Researcher: The target is carboxymuconolactone decarboxylase from Rhodococcus: MLRLDLPDTDNLAAAAGALSPRIWDDLVAFNGAARTHARLSGREFEAARYRIALINDCNLCQSRRGAPGEEEGGAGIPESFYEAVTTWREDQSPFSERESLAIEFAERFALDHIALHDDEVFWDRLHASFSDPELVDLGLVIAGFIGGGRFHRVFGTDSVCMVDLSARNA

The starting binder is this nanobody, with both chains numbered sequentially: QVQLQESGGGLVQPGGSLRLSCAASGSSLSDYLPGWYRQPPGKQREWVATILDNGTAFYADSVKGRFAISRDNAKNTVYLQMNDLKPEDTAVYYCNAKDWWGSSWGQGTQVTVSS

Predicted starting complex, target first:
Amino acid sequence: MLRLDLPDTDNLAAAAGALSPRIWDDLVAFNGAARTHARLSGREFEAARYRIALINDCNLCQSRRGAPGEEEGGAGIPESFYEAVTTWREDQSPFSERESLAIEFAERFALDHIALHDDEVFWDRLHASFSDPELVDLGLVIAGFIGGGRFHRVFGTDSVCMVDLSARNA
Amino acid sequence: QVQLQESGGGLVQPGGSLRLSCAASGSSLSDYLPGWYRQPPGKQREWVATILDNGTAFYADSVKGRFAISRDNAKNTVYLQMNDLKPEDTAVYYCNAKDWWGSSWGQGTQVTVSS
């Protein structure tokens, strides 16, 4: 249910942004900086992003693709990857250690951050796989996706037709 | 990736009118949120107007009632009609197209309002 008085448009997210253009401009600039500069592989970035999209129950966020490097002639991340992120708790075998840690960190950051802070064993695993600059990148990216995606779900601006992206990977 | 090219700027007297055009190439404007920004001399770039895919328009308070943004999706072009121009409207005007991952900008077109 939409919680703003917005015009009848196919792009409710853009309509909401037009109500606060200065803050919205900085939000999309942050998204671009995260995609461009985060010291994460495309799979690590998208694993964290998509796990957050599922947690936020944001249809718009779940429909997005655009992994780092995707536009520069590299093959896109296949849809089977996104399916695997959905079932990550049941089967972690499709993922590297860094990818699996990115998903777990994202999920616990979103759902259980107080206990996450105190989990010494998990922090040991994180530091074994990521440098401090990489962990800061990952944390900032996750925080941005939690806030941005949750905004859309809370205001009801996440309503879109799900895009079939399988053709990009065939 | 969309490329944007503005045209239509120039010198005009106070009270006059200008129409700016922004032609997009490389991608469809329908995939973006197009708008106009301006940078007055010695000041930061500021938002002017935004138009949705259905033609709904939003304006900065300083230009409401004087400026009109429009789009022609078939020509992949967005326009800014500027009426009742004032010296304070003097600026470089930039076309912008934004999506979730950031903005694309044109090179800008100079509008000068002076007697």

Modeller: Every structure and outcome here is predicted, and none is measured.

Researcher: In CDR2, binder Leu52 rests against target Thr9, Ala14 and Ala15, while binder Asn54 hydrogen-bonds to the target's Asp8 backbone. How's binding affected by L52V with N54H?

Modeller: Negatively, by prediction, so the starting design remains the parent sequence. The variant has no reliable placement. Valine may be too short or histidine may lose the hydrogen bond, but the effects can't be separated.

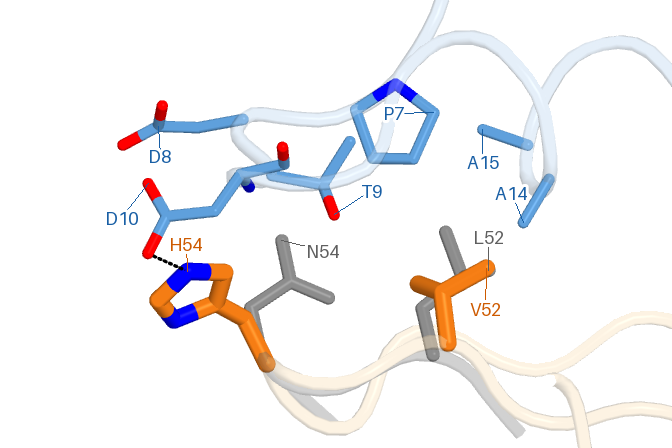
L52V and N54H near target Asp8, Thr9, Ala14 and Ala15, with old side chains gray, new ones orange and target residues blue. Here and below, any dashes link polar atoms that lie close in one sampled model; a bond that most other predictions lack is treated as absent in the text.

Researcher: In CDR3, Trp100 touches target Asn31, Arg64 and His152, and its backbone hydrogen-bonds to that asparagine. Does W100F make this a weaker binder?

Modeller: No, predicted binding is about unchanged, and the substitution isn't kept. Phenylalanine holds the same contacts, except that target Phe145 replaces His152. A smaller aromatic ring apparently suffices.

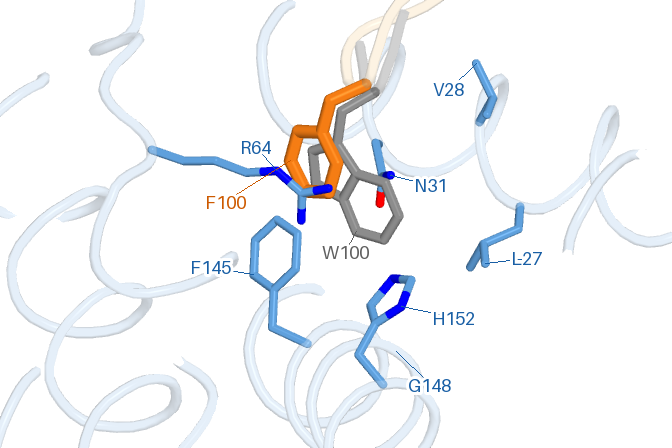
W100F among target Asn31, Arg64, Phe145 and His152.

Researcher: Next door, binder Asp99 only grazes target Val28. Does the D99Y variant show enhanced affinity over the parent sequence?

Modeller: No, computed affinity is comparable, so the parent sequence stands. Tyrosine reaches target loop residues Ala67 and Pro68. Binder Asp31 and Tyr32 also meet that proline, and binder Trp100 meets target Arg49. The contacts don't explain why this extra packing brings no benefit.

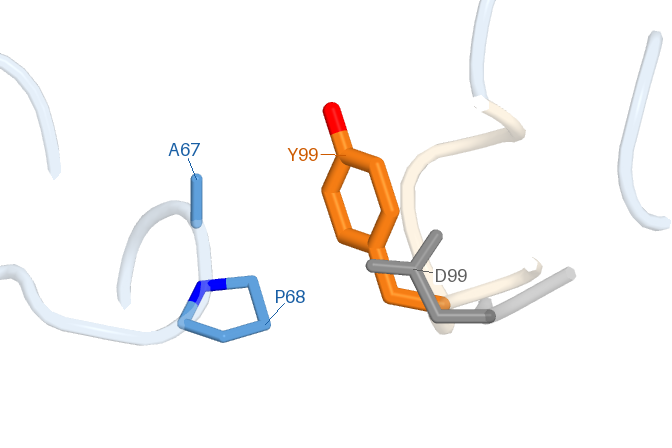
D99Y beside target Ala67 and Pro68.

Researcher: Binder Phe58 in CDR2 covers target Ala18, and binder Trp101 in CDR3 lies against target Asn31, Arg35, Phe45 and Arg49. Is binding lower or higher after F58L with W101H?

Modeller: Much lower in the prediction, and the pair is dropped. No dependable pose emerges. Losing tryptophan's broad surface against the target's helices is a plausible cause, though this variant doesn't isolate it.

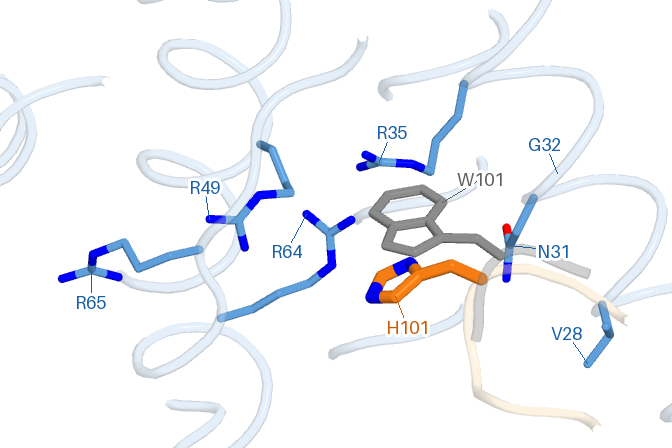
W101H among target Asn31, Arg35 and Arg49.

Researcher: Back to binder Trp100, against target Asn31, Arg64 and His152. Evaluate W100Q: better binder, worse binder, or equivalent?

Modeller: A worse binder, as modelled, and it isn't kept. Its position on the target is uncertain. Since phenylalanine is tolerated, flexible, polar glutamine probably lacks the flat packing surface this site favors.

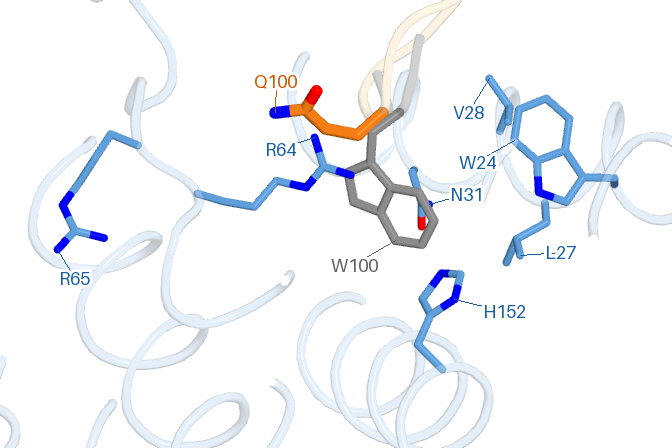
W100Q near target Asn31, Arg64 and His152.

Researcher: And how's binding affected by W100D, at that same site?

Modeller: Negatively, the prediction says, so tryptophan stays. There is no trustworthy pose. Although target Arg64 offers an opposite charge, aspartate is probably too small, and too costly to strip of water, to replace a ring.

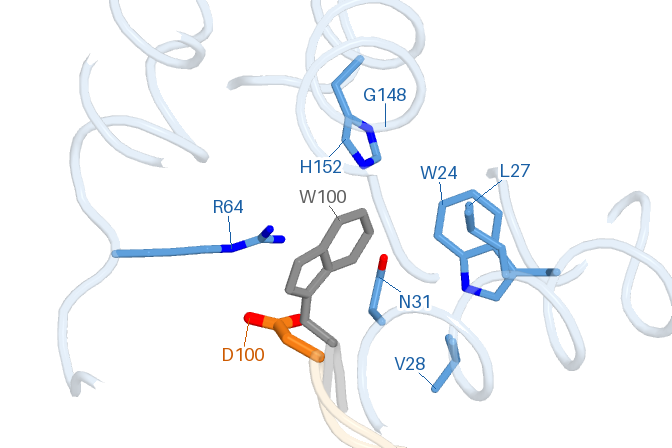
W100D near target Val28, Asn31 and Arg64.

Researcher: In CDR1, Leu33 contacts target Ala14. Does L33R weaken the binder?

Modeller: Yes, it is predicted to be weaker and is set aside. Without a settled pose, I can only infer that arginine's length or positive charge suits this spot poorly.

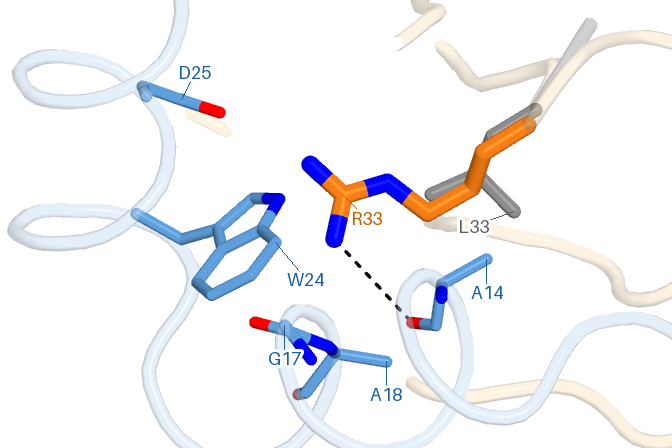
L33R near target Ala14, Ala18 and Asp25.

Researcher: In CDR3, Lys98 forms a salt bridge with target Asp25 and leans on target Val28, which binder Gly102 just brushes. Does the variant with K98H and G102I show enhanced affinity?

Modeller: No, expected affinity is diminished, and neither is kept. The binding arrangement is unclear. Histidine, shorter and mostly neutral, would likely lose the salt bridge, while isoleucine may crowd the loop. Either could be responsible.

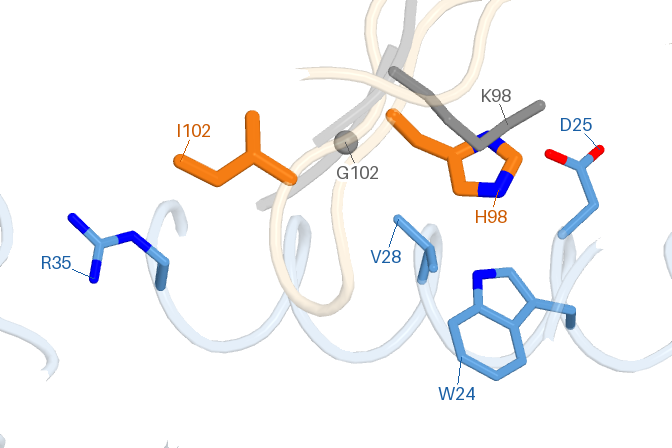
K98H and G102I near target Asp25, Val28 and Arg35.

Researcher: Binder Thr56 in CDR2 sits against target Pro7. Is binding lower or higher after T56W?

Modeller: Neither; it is computed to be essentially the same, so threonine stays. Tryptophan still touches that proline, and binder Phe58 now does too. The position seems to accept bulk without rewarding it.

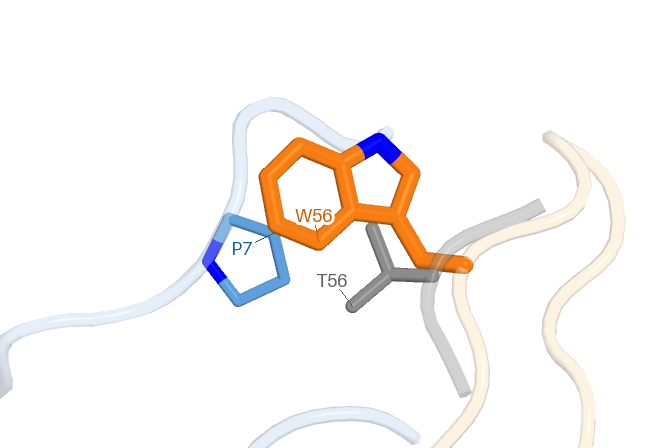
T56W beside target Pro7.

Researcher: Binder Asp53 in CDR2 hydrogen-bonds to target Thr9 but lies near the like charge of target Asp10. Is D53S better, worse, or equivalent?

Modeller: Worse, by prediction, so aspartate remains. The variant can't be placed with confidence. Removing the repulsion might seem helpful, but aspartate's hydrogen bonding or its influence on loop shape may matter more.

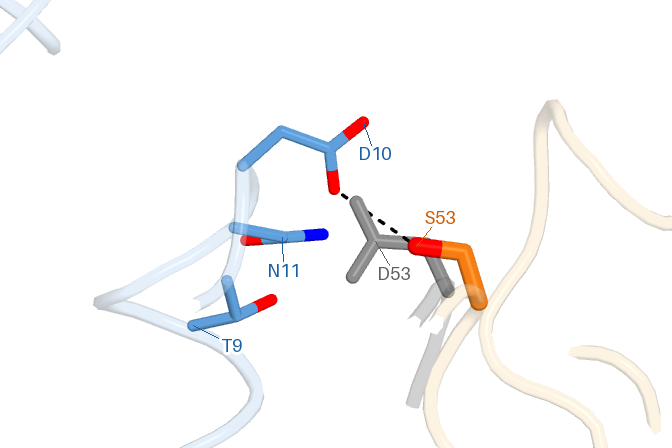
D53S near target Thr9, Asp10 and Asn11.

Researcher: Binder Asp99 skims target Val28, and binder Trp100 meets target Asn31, Arg64 and His152. How's binding affected by D99Y and W100F together?

Modeller: Positively, as predicted, and this variant becomes the parent sequence. Tyrosine touches target Ala67, while phenylalanine keeps the backbone hydrogen bond and lies against target Asn31, Arg64 and Phe145. The pose shifts: binder Phe58 gains target Pro7 and Ala15, binder Leu52 leaves that alanine, and binder Asp53 loses its bond to target Thr9. Neither substitution helps alone, so perhaps the smaller ring lets the loop settle in a way that benefits the tyrosine.

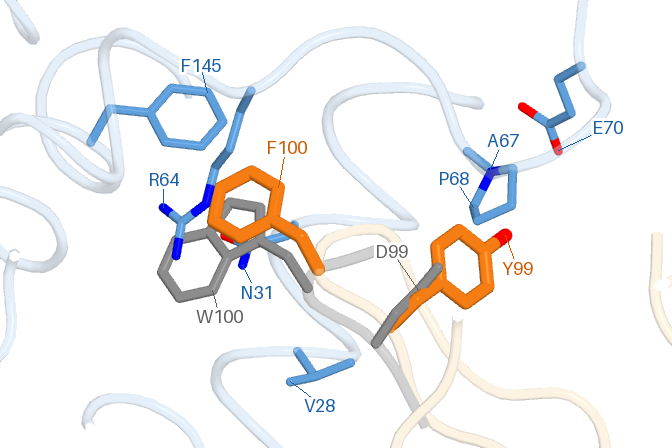
D99Y and W100F among target Asn31, Arg64, Ala67 and Phe145.

Researcher: Binder Leu33 touches target Ala14, and binder Phe58 now spans target Pro7, Ala15 and Ala18. Does L33D with F58L make a weaker binder?

Modeller: No, a much stronger one in the prediction, and both enter the parent sequence. Aspartate hydrogen-bonds to target Asn11. The new leucine retains target Ala18, which the binder's framework Trp47 now also reaches. A new polar partner and a closer framework fit may both help, but neither substitution can be credited alone.

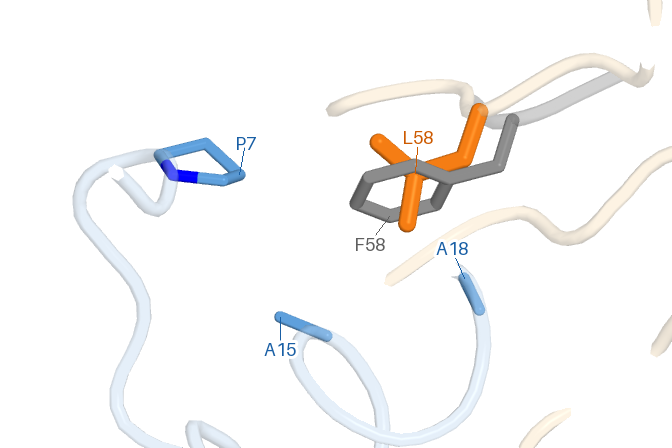
F58L beside target Pro7, Ala15 and Ala18.

Researcher: Binder Asp31 in CDR1 has no lasting target contact, and binder Gly102 lightly touches target Val28 and Gly32. Does the variant with D31I and G102R show enhanced affinity over the parent sequence?

Modeller: No, modelled affinity is greatly diminished, and both are discarded. No convincing pose appears. Arginine may not fit where glycine sits, although the CDR1 substitution could contribute too.

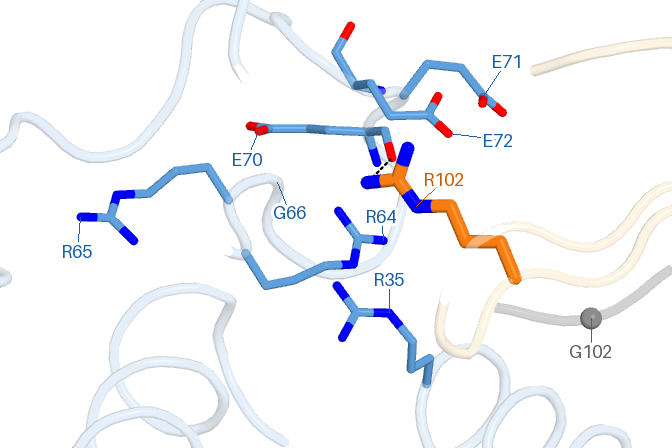
G102R near target Arg35, Arg64, Arg65 and Glu70.

Researcher: With that glycine still beside target Val28 and Gly32, is binding lower or higher after G102I alone?

Modeller: Far lower, as computed, so glycine stays. The binder shifts, with its Ile102 on target Ala67, its Tyr32 on target Pro68, its Tyr99 on target Arg64 and its Phe100 on target Leu60. However, that phenylalanine loses its packing and backbone bond to target Asn31, and binder Thr56 leaves target Pro7. Glycine's small size or flexibility probably lets CDR3 seat against the helix.

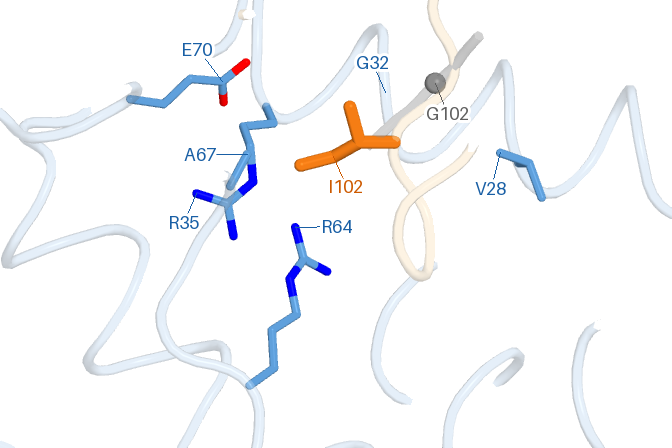
G102I near target Val28, Gly32 and Ala67.

Researcher: Binder Asn54 hydrogen-bonds to the target's Asp8 backbone and touches its Thr9. Evaluate N54R: better binder, worse binder, or equivalent?

Modeller: A better binder, by prediction, and it becomes the parent sequence. Arginine forms salt bridges with target Asp8 and Asp10. Binder Leu52 gains target Ala14, while binder Asp53 meets target Thr9 and hydrogen-bonds to the target's Asp10 backbone. A long, positive side chain seems to complement this acidic loop.

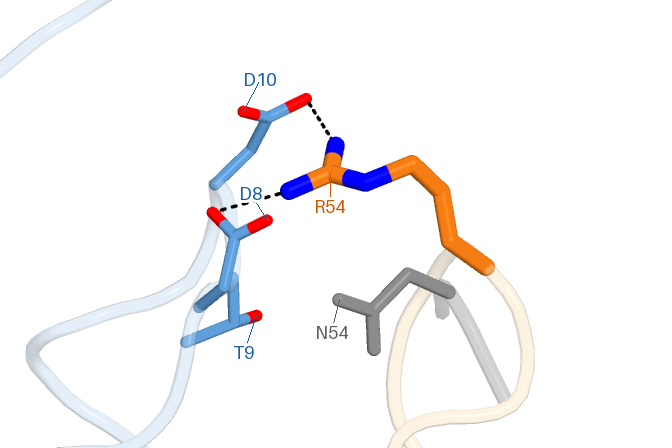
N54R beside target Asp8, Thr9 and Asp10.

Researcher: Binder Arg54 pairs with those target aspartates, and binder Tyr99 rests on target Ala67 and Pro68. How's binding affected by R54I with Y99T?

Modeller: Very negatively in the prediction, so neither is carried forward. The pose is uncertain. Isoleucine cannot form salt bridges and threonine lacks tyrosine's reach, so both may contribute.

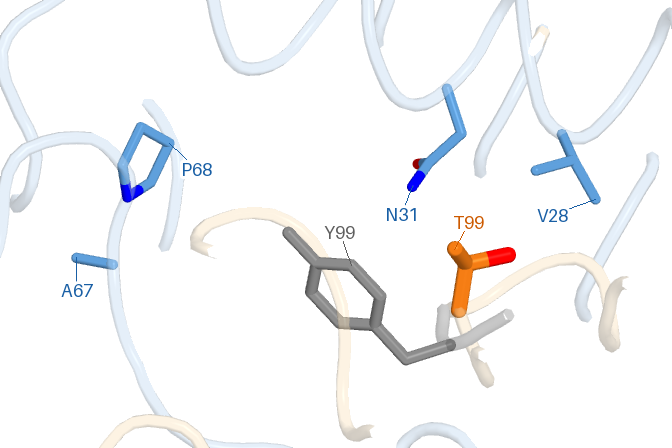
Y99T near target Ala67 and Pro68.

Researcher: Binder Leu52 nestles against target Thr9, Ala14 and Ala15. Does L52E make this a weaker binder?

Modeller: Yes, it is expected to be far weaker, and leucine stays. No reliable pose results. Glutamate would put a charge on a largely nonpolar patch beside an acidic loop, which is probably costly.

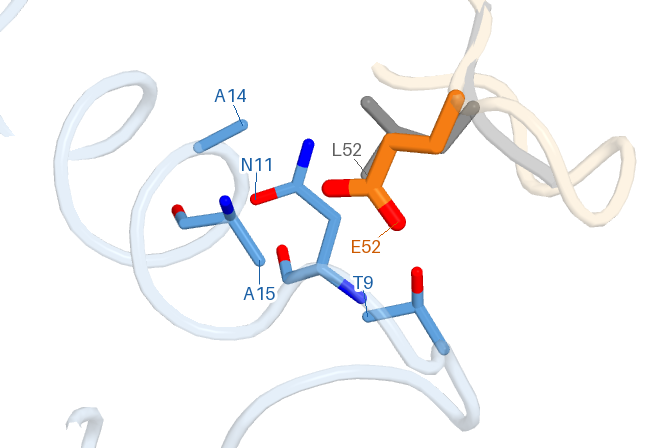
L52E, laid onto the parent sequence's pose, near target Thr9, Ala14 and Ala15.

Researcher: Binder Ser103 in CDR3 makes no consistent contact with the target. Does the S103W variant show enhanced affinity?

Modeller: No, predicted affinity is diminished, so serine remains. Tryptophan reaches target Asp25 and Val28, while binder Leu52 loses target Ala15. The ring may crowd a patch already used by binder Lys98, though the contacts don't establish that.

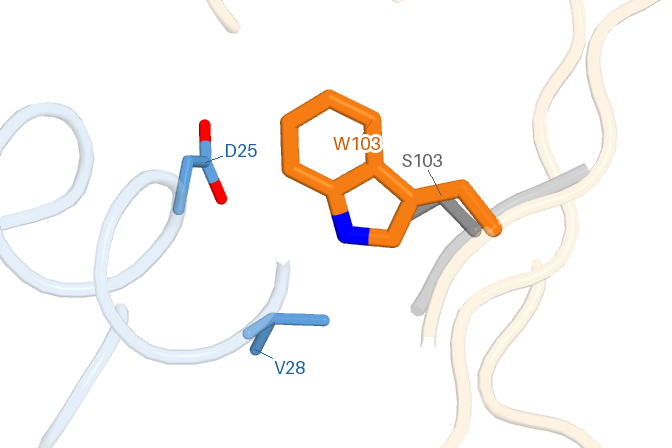
S103W beside target Asp25 and Val28.

Researcher: Which design is best overall?

Modeller: The one carrying L33D, N54R, F58L, D99Y and W100F: QVQLQESGGGLVQPGGSLRLSCAASGSSLSDYDPGWYRQPPGKQREWVATILDRGTALYADSVKGRFAISRDNAKNTVYLQMNDLKPEDTAVYYCNAKYFWGSSWGQGTQVTVSS

It is predicted to bind far better than the starting design, with moderate confidence in the modelled interface.

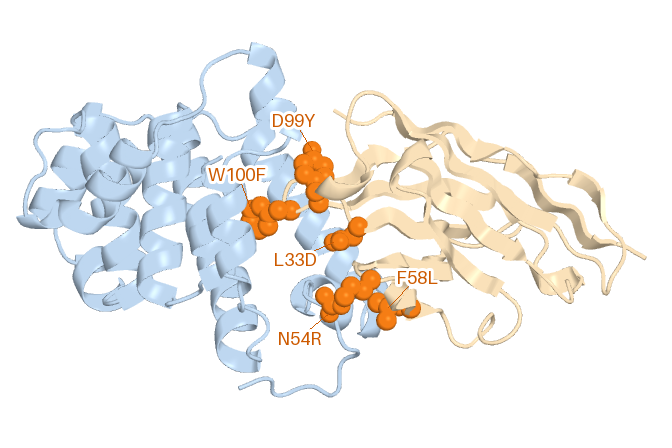
The final complex, with the target pale blue, the binder pale orange and the substituted side chains as orange spheres.

Researcher: What does this target want from a binder?

Modeller: The predictions favor an aromatic CDR3. Binder Tyr99 and Phe100 help as a pair, the first on target Ala67 and Pro68, the second on target Asn31, Arg64 and Phe145. Binder Trp101 spreads across target Asn31, Arg35, Phe45 and Arg49. Nearby, binder Lys98 and framework Tyr37 give target Asp25 a salt bridge and a hydrogen bond.

In CDR2, they favor positive Arg54 facing the target's acidic loop, hydrogen-bonding Asp53 beside it, and nonpolar Leu52 over target Ala14 and Ala15. Binder Asp33 and Leu58 are favored together, with the aspartate bonding to target Asn11 and the leucine joining framework Trp47 on target Ala18.

They disfavor glutamate at binder position 52, serine at 53, arginine at 33, polar replacements for the ring at 100, and bulk at 102 or 103. Added contacts alone are a poor guide to predicted binding, especially when they displace existing ones.